# Substitutions in a minibinder against a bacterial cyclic nucleotide-binding domain-containing protein

Target sequence: MCQSRLSMLQNMPIFGGIREDILEFILKTAEMITISAGEYFFHEHDAGNSLFVLEQGRAAVTKLWKNREYVLTELHDGDCFGEMALIDLGPRTASVVALNVCTAIKLSCGTIFGIYKKDIEQFTMIQMNMGREVSRRLRKMDEQSFQARVEANEFPLRPL

Starting minibinder: SPPIPYPVLQLLFNLFVISAKLGPDPDAPSYEERREIAENHLGSEDPYVRELAREHLRWLEENR

In silico complex, binder last:
Amino acid sequence: MCQSRLSMLQNMPIFGGIREDILEFILKTAEMITISAGEYFFHEHDAGNSLFVLEQGRAAVTKLWKNREYVLTELHDGDCFGEMALIDLGPRTASVVALNVCTAIKLSCGTIFGIYKKDIEQFTMIQMNMGREVSRRLRKMDEQSFQARVEANEFPLRPL
Amino acid sequence: SPPIPYPVLQLLFNLFVISAKLGPDPDAPSYEERREIAENHLGSEDPYVRELAREHLRWLEENR
């Protein structure tokens, strides 16, 4: 039971290379949350103090523009979010809203600091995993931007 | 123990900044713990680590 959940967590990108004893510490100290469909994990511009890992469900990353809410991307099982505020100390750059009932692991600054206290190499691995997740998300956004510009016939480097 | 790389120390100090702005959290580092970690890096052989430590100590003083 516990072993099966730990194996599933280890397969999530944010927990890549993270030992079972550290995952057990995370499960002991982190907040396990459930968010109903249509409810928000956080809103754009909120102060960010936590990283979230979506354990089950679907969520949308959204921004508000001229009083309309636009979906930038969807999050699924195993995705992390909310990490950018920890990396750059900025406010939340987007809202995250549950599309169905979601369960997530909320890692507070205290939990993440606790990993540092237990094992700095594991703390370093979490940071590296956060960076990889930011890179993956940037690539996805770049591809979406490319497709939108191609459809609008904008910015060709050379004439065909 | 191996030296702490600059980006790892930056994340750690970011966590301290965020923690200082939160309400009570028994798992958060104390002001003294945060100060001690920064002071322990003032003598680093890496000049970027030294400057990062100095910047964080200034921030801690301003946000006492």

All structures and binding outcomes here were computed from predicted complexes, and none was measured.

## 1. D27E

D27E performed about as well in silico as the starting design, which remained the template for further substitutions. Asp27, in a binder loop, only grazed the target's Gly110 and Phe113. The longer glutamate rested against Gly110, with no evident benefit.

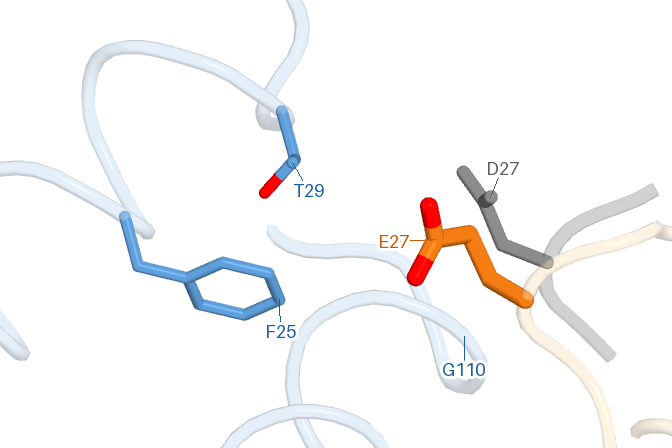
D27E near target Phe25, Thr29 and Gly110, with the old side chain gray, the new one orange and target residues blue. Here and below, any dashes link polar atoms that lie close in one sampled model; the text follows the consensus of the predictions, so the two can differ.

## 2. L15M

The L15M variant underperformed in silico and was dropped. Leu15, on the binder's first helix, lay against target Leu86, Cys109, Ile112 and Phe123. Methionine kept all but Leu86, while binder Leu11 lost Phe123. Despite new contacts from binder Val8 and Ile37, the longer side chain may have unsettled the neighboring packing.

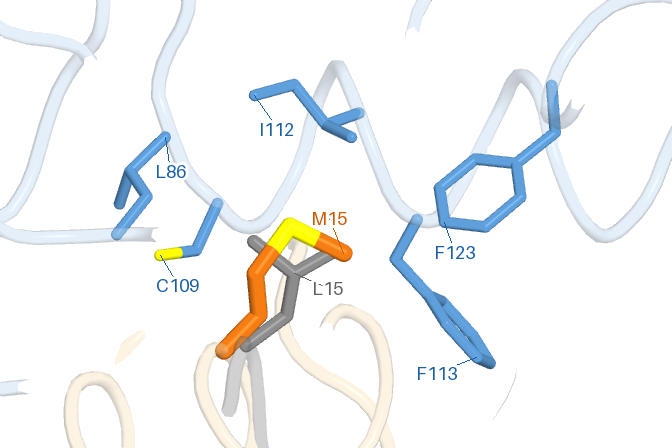
L15M among target Leu86, Cys109, Ile112, Phe113 and Phe123.

## 3. N14Y

N14Y underperformed in silico by a wide margin and was rejected. Asn14, on the first helix, had hydrogen-bonded to the target backbone at Leu86 and Ile87 and touched Leu89. The variant could not be placed reliably on the target, so its contacts were unknown. A bulky ring probably could not reproduce the small amide's bonding geometry.

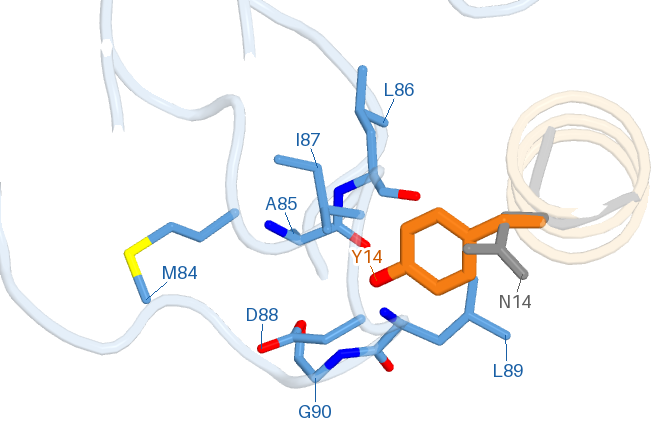
N14Y laid onto the template's pose, beside target Leu86, Ile87, Asp88 and Leu89.

## 4. V8A

V8A greatly outperformed the template in silico and replaced it. Val8, early in the first helix, had contacted target Phe123 and Thr124; alanine kept both and added Gln127. Binder Pro2 also reached target Glu121, Pro5 reached Thr124, and Ile37 reached Phe113. Trimming the branched side chain plausibly let the binder settle closer, helped by alanine's preference for helices.

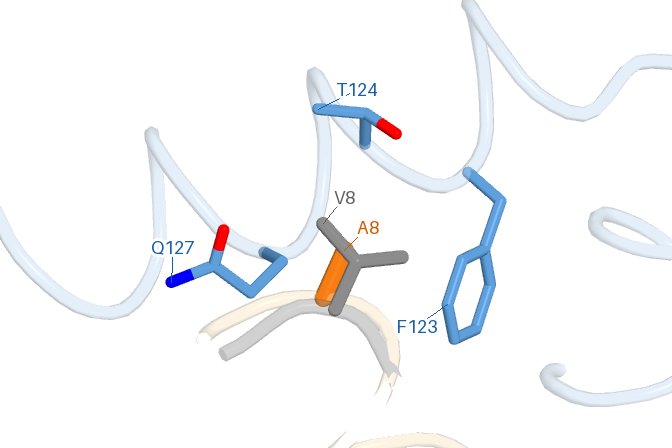
V8A beside target Phe123, Thr124 and Gln127.

## 5. P29R

With P29R, the variant underperformed heavily in silico, and the V8A template stood. Pro29, in the loop between the binder's helices, had leaned on target Phe113. Arginine found no lasting partner, and binder Glu33 also lost Phe113, although Leu15 gained it. Proline's compact ring likely served both to shape the loop and to cover the aromatic side chain.

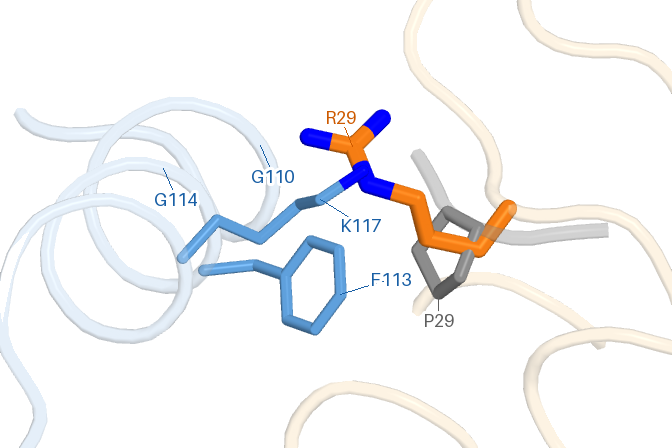
P29R near target Gly110, Phe113, Gly114 and Lys117.

## 6. P29H

P29H also underperformed in silico, though less severely, and was not kept. Histidine preserved the contact with target Phe113, and binder Leu22 gained Ala47. The contacts did not explain the decline, which may have reflected the loss of proline's backbone rigidity.

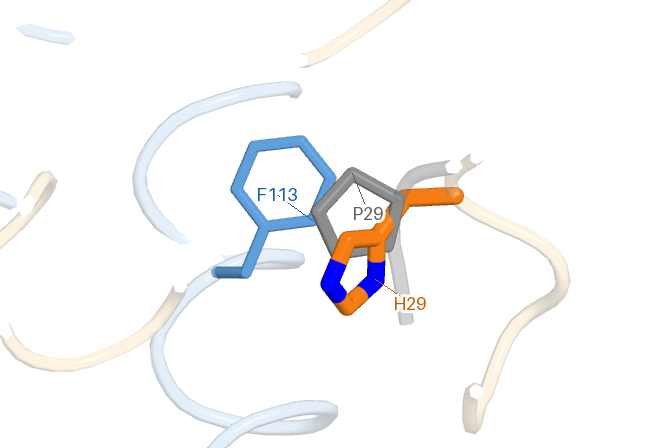
P29H beside target Phe113.

## 7. A8E

In silico, A8E badly underperformed the template and was discarded. Glutamate still touched target Phe123 and Thr124, adding a hydrogen bond to Thr124 and a backbone hydrogen bond to Gln127; binder Pro7 bonded to Gln127 too. However, the contacts that binder Pro2, Pro5 and Ile37 had gained with V8A disappeared. A close approach seemed to matter more here than extra polar bonds.

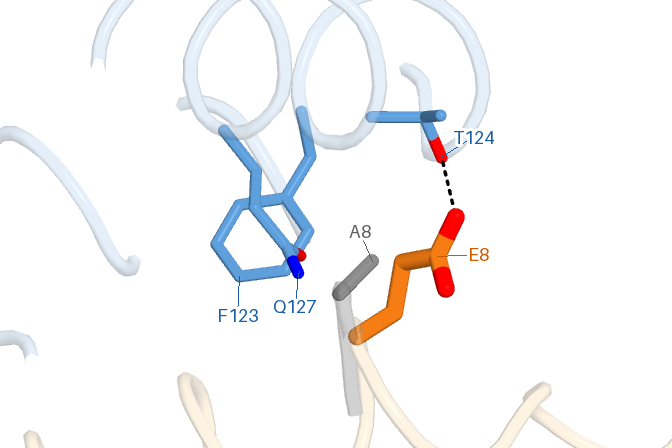
A8E beside target Phe123, Thr124 and Gln127.

## 8. S19Q

S19Q made no appreciable difference in silico, so the template was unchanged. Ser19, late in the first helix, scarcely reached target Cys109. Glutamine made fuller contact with it, but this apparently peripheral site offered little return.

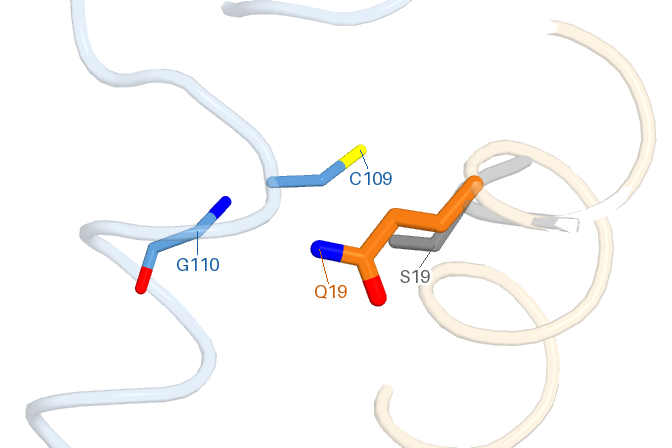
S19Q near target Cys109 and Gly110.

## 9. N14D

N14D sharply underperformed in silico and was set aside. Aspartate retained the contact with target Leu89 but lost the hydrogen bonds to the Leu86 and Ile87 backbone. It resembles asparagine in size, yet its carboxylate cannot donate hydrogen bonds to backbone carbonyls. Together with N14Y, this suggested a need for both the amide's shape and its donor group.

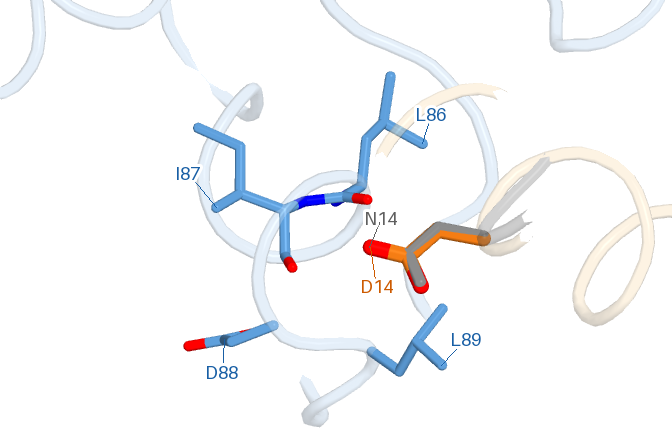
N14D beside target Leu86, Ile87, Asp88 and Leu89.

## 10. L12T

The L12T variant underperformed considerably in silico and was not carried forward. From the first helix, Leu12 had spanned the target's aromatic cluster of Phe113, Tyr116 and Phe123. Threonine reached only Tyr116, and binder Pro2 lost Glu121. The shorter, more polar side chain probably left this hydrophobic surface poorly covered.

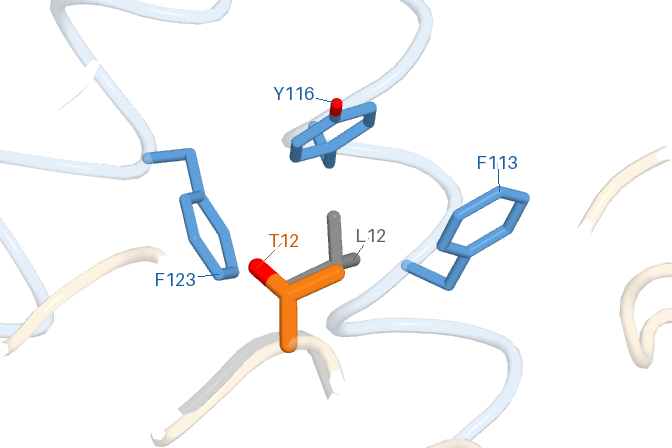
L12T among target Phe113, Tyr116 and Phe123.

## 11. I37Y

I37Y underperformed in silico, leaving the template in place. On the binder's second helix, isoleucine and tyrosine both contacted target Phe113 and Tyr116. With tyrosine, binder Glu33 lost Phe113 while Leu15 gained it. The larger ring found no new partner and may have disturbed the fit around Phe113.

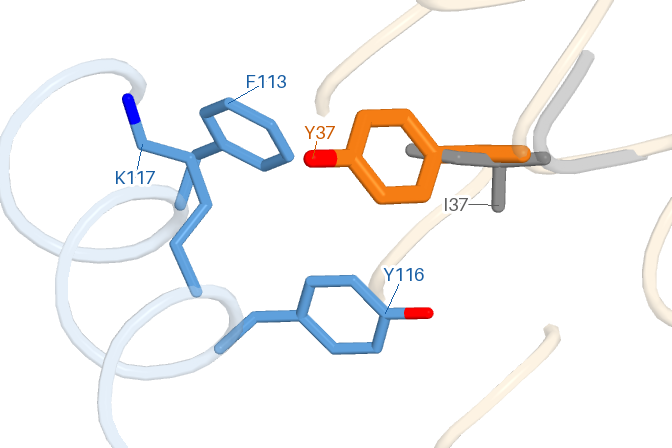
I37Y near target Phe113, Tyr116 and Lys117.

## 12. L11P

L11P was rejected after underperforming markedly in silico. Leu11, on the first helix, had engaged target Leu86, Phe123, Gln127 and Met130, of which proline kept only Gln127. Binder Pro2, Ala8 and Ile37 also lost contacts. Proline removed a hydrophobic anchor and, lacking a backbone NH, probably distorted the helix as well.

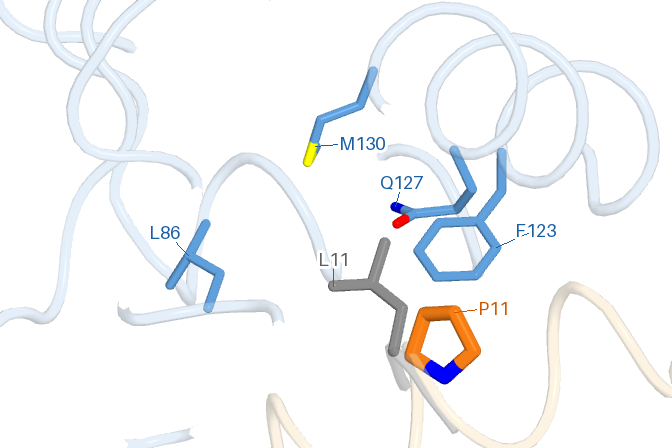
L11P near target Leu86, Phe123, Gln127 and Met130.

## 13. L15W

L15W underperformed strongly in silico and was dropped. In this template, Leu15 touched target Cys109, Ile112 and Phe123. Tryptophan gave up Phe123, added Leu51, Leu86 and Ser108, and hydrogen-bonded to the Asn49 backbone. Binder Phe16 and Ser19 gained contacts, but Leu11 lost target Phe123, Leu12 lost Phe113, and Ile18 lost Cys109. The indole appeared to make room for itself at the expense of neighboring anchors.

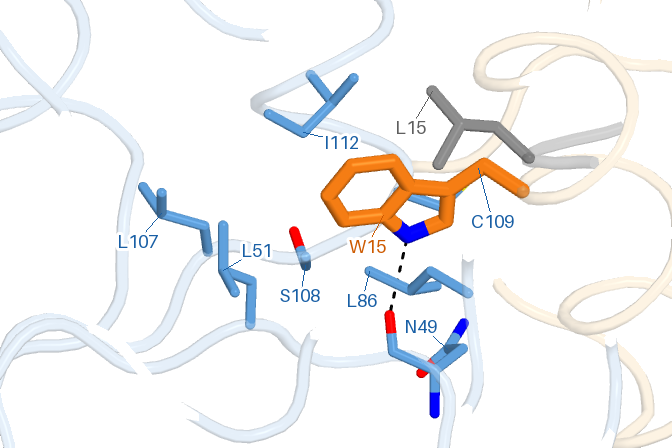
L15W among target Asn49, Leu51, Leu86, Ser108, Cys109 and Ile112.

## 14. D27G

D27G outperformed in silico and became the new template, with V8A retained. Asp27 had rested against target Gly110, whereas glycine only brushed Gly110 and Phe113. The gains lay elsewhere: binder Asp25 hydrogen-bonded to target Ser108, Leu22 reached Ala47, and Leu15 regained Leu86. Since glutamate had changed little here, removing the side chain or freeing the backbone may have let the loop settle better.

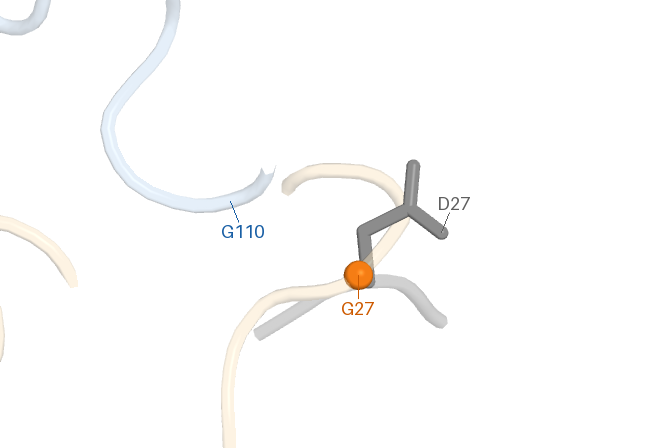
D27G beside target Gly110.

## 15. L22N

L22N roughly matched the new template in silico and was not adopted. Leu22, at the end of the first helix, touched Ala47 and Asn49 in a target loop. Asparagine kept only Asn49, suggesting that hydrophobic contact at this edge was dispensable.

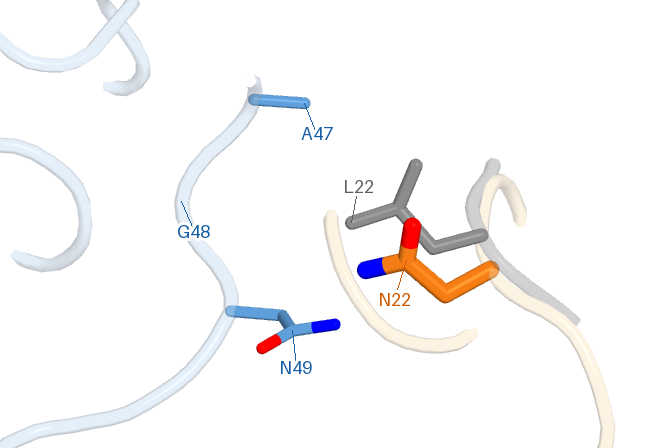
L22N near target Ala47, Gly48 and Asn49.

## 16. P7G

In silico performance held about level with P7G, and the template stayed. At the start of the first helix, both proline and glycine made only glancing contact with target Gln127. Binder Ala8 lost its own contact with Gln127 at no clear cost, so that contact was unlikely to explain the benefit of V8A.

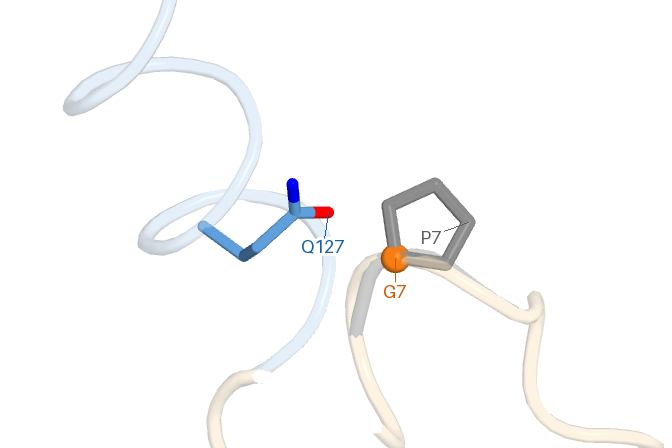
P7G near target Gln127.

## 17. P29K

P29K underperformed by a large margin in silico and was discarded. Lysine still touched target Phe113 but brought a positive charge close to Lys117. Binder Asp25 lost its hydrogen bond to Ser108, and Glu33 lost Phe113 as Leu15 gained it. Charge repulsion may have compounded the loss of proline's rigidity, consistent with arginine also faring worse than histidine.

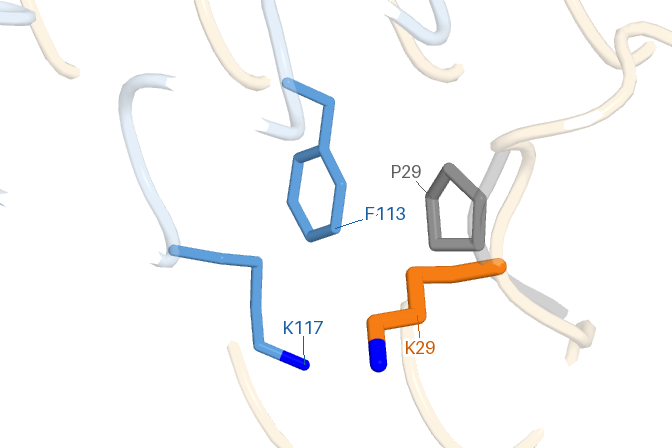
P29K near target Phe113 and Lys117.

## 18. L15V

The L15V variant was on a par with the template in silico and did not replace it. Valine kept target Cys109 and Ile112 but lost Leu86 and Phe123. Losing Leu86 was therefore unlikely to explain methionine's earlier decline. The site seemed to tolerate a smaller side chain better than longer or bulkier ones, both of which had cost binder Leu11 its contact with Phe123.

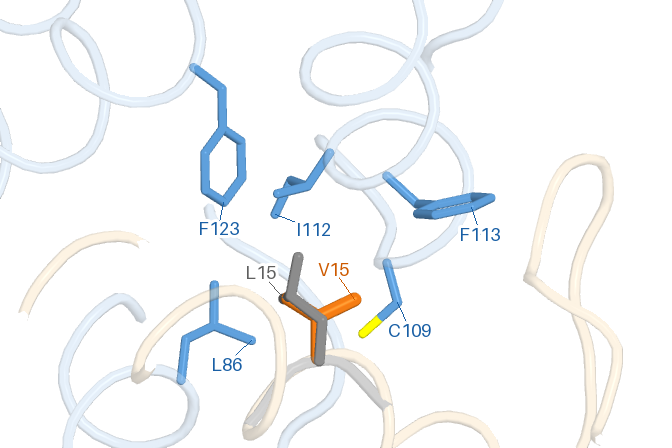
L15V among target Leu86, Cys109, Ile112, Phe113 and Phe123.

## 19. S19E

S19E left in silico performance essentially unchanged and was not kept. Like glutamine, glutamate turned serine's faint contact with target Cys109 into a fuller one. Neither added length nor negative charge appeared to matter here.

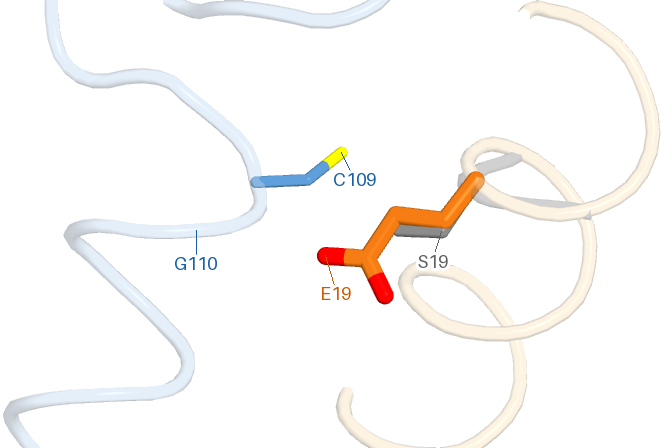
S19E near target Cys109 and Gly110.

## Final design

The best design, V8A+D27G, far outperformed the starting minibinder in silico, and its interface was predicted with confidence.

Final minibinder: SPPIPYPALQLLFNLFVISAKLGPDPGAPSYEERREIAENHLGSEDPYVRELAREHLRWLEENR

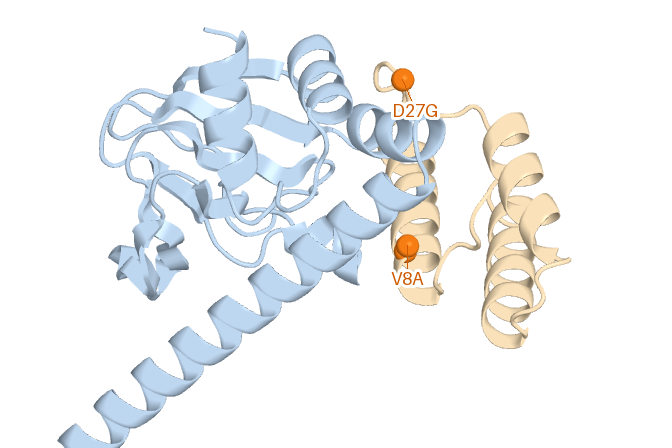
The whole final complex, with the target pale blue, the binder pale orange and the V8A+D27G substitutions as orange spheres.

## What the predictions favor for this target

The predictions favored a closely seated first helix that covered the target's hydrophobic surface. Binder Leu11 lay against target Leu86, Phe123 and Met130, and Leu12 against Phe113, Tyr116 and Phe123; proline at 11 or threonine at 12 was very costly. Binder position 15, facing target Cys109 and Ile112, suited leucine or valine but not methionine or tryptophan. Binder Asn14 supplied the key polar link, to the target backbone at Leu86 and Ile87, and neither aspartate nor tyrosine could stand in for it.

Both improvements came from smaller residues: alanine at binder position 8, against target Phe123 and Thr124, and glycine at loop position 27, near Gly110. Around target Phe113, the predictions preferred proline at binder position 29 and isoleucine over tyrosine at 37. Positive charge at 29 was disfavored, plausibly because of target Lys117, which formed a salt bridge with binder Glu33 in the final model. Binder positions 7, 19 and 22 tolerated the substitutions tried. Overall, the predictions argued against adding bulk or polar bonds where doing so displaced existing hydrophobic contacts.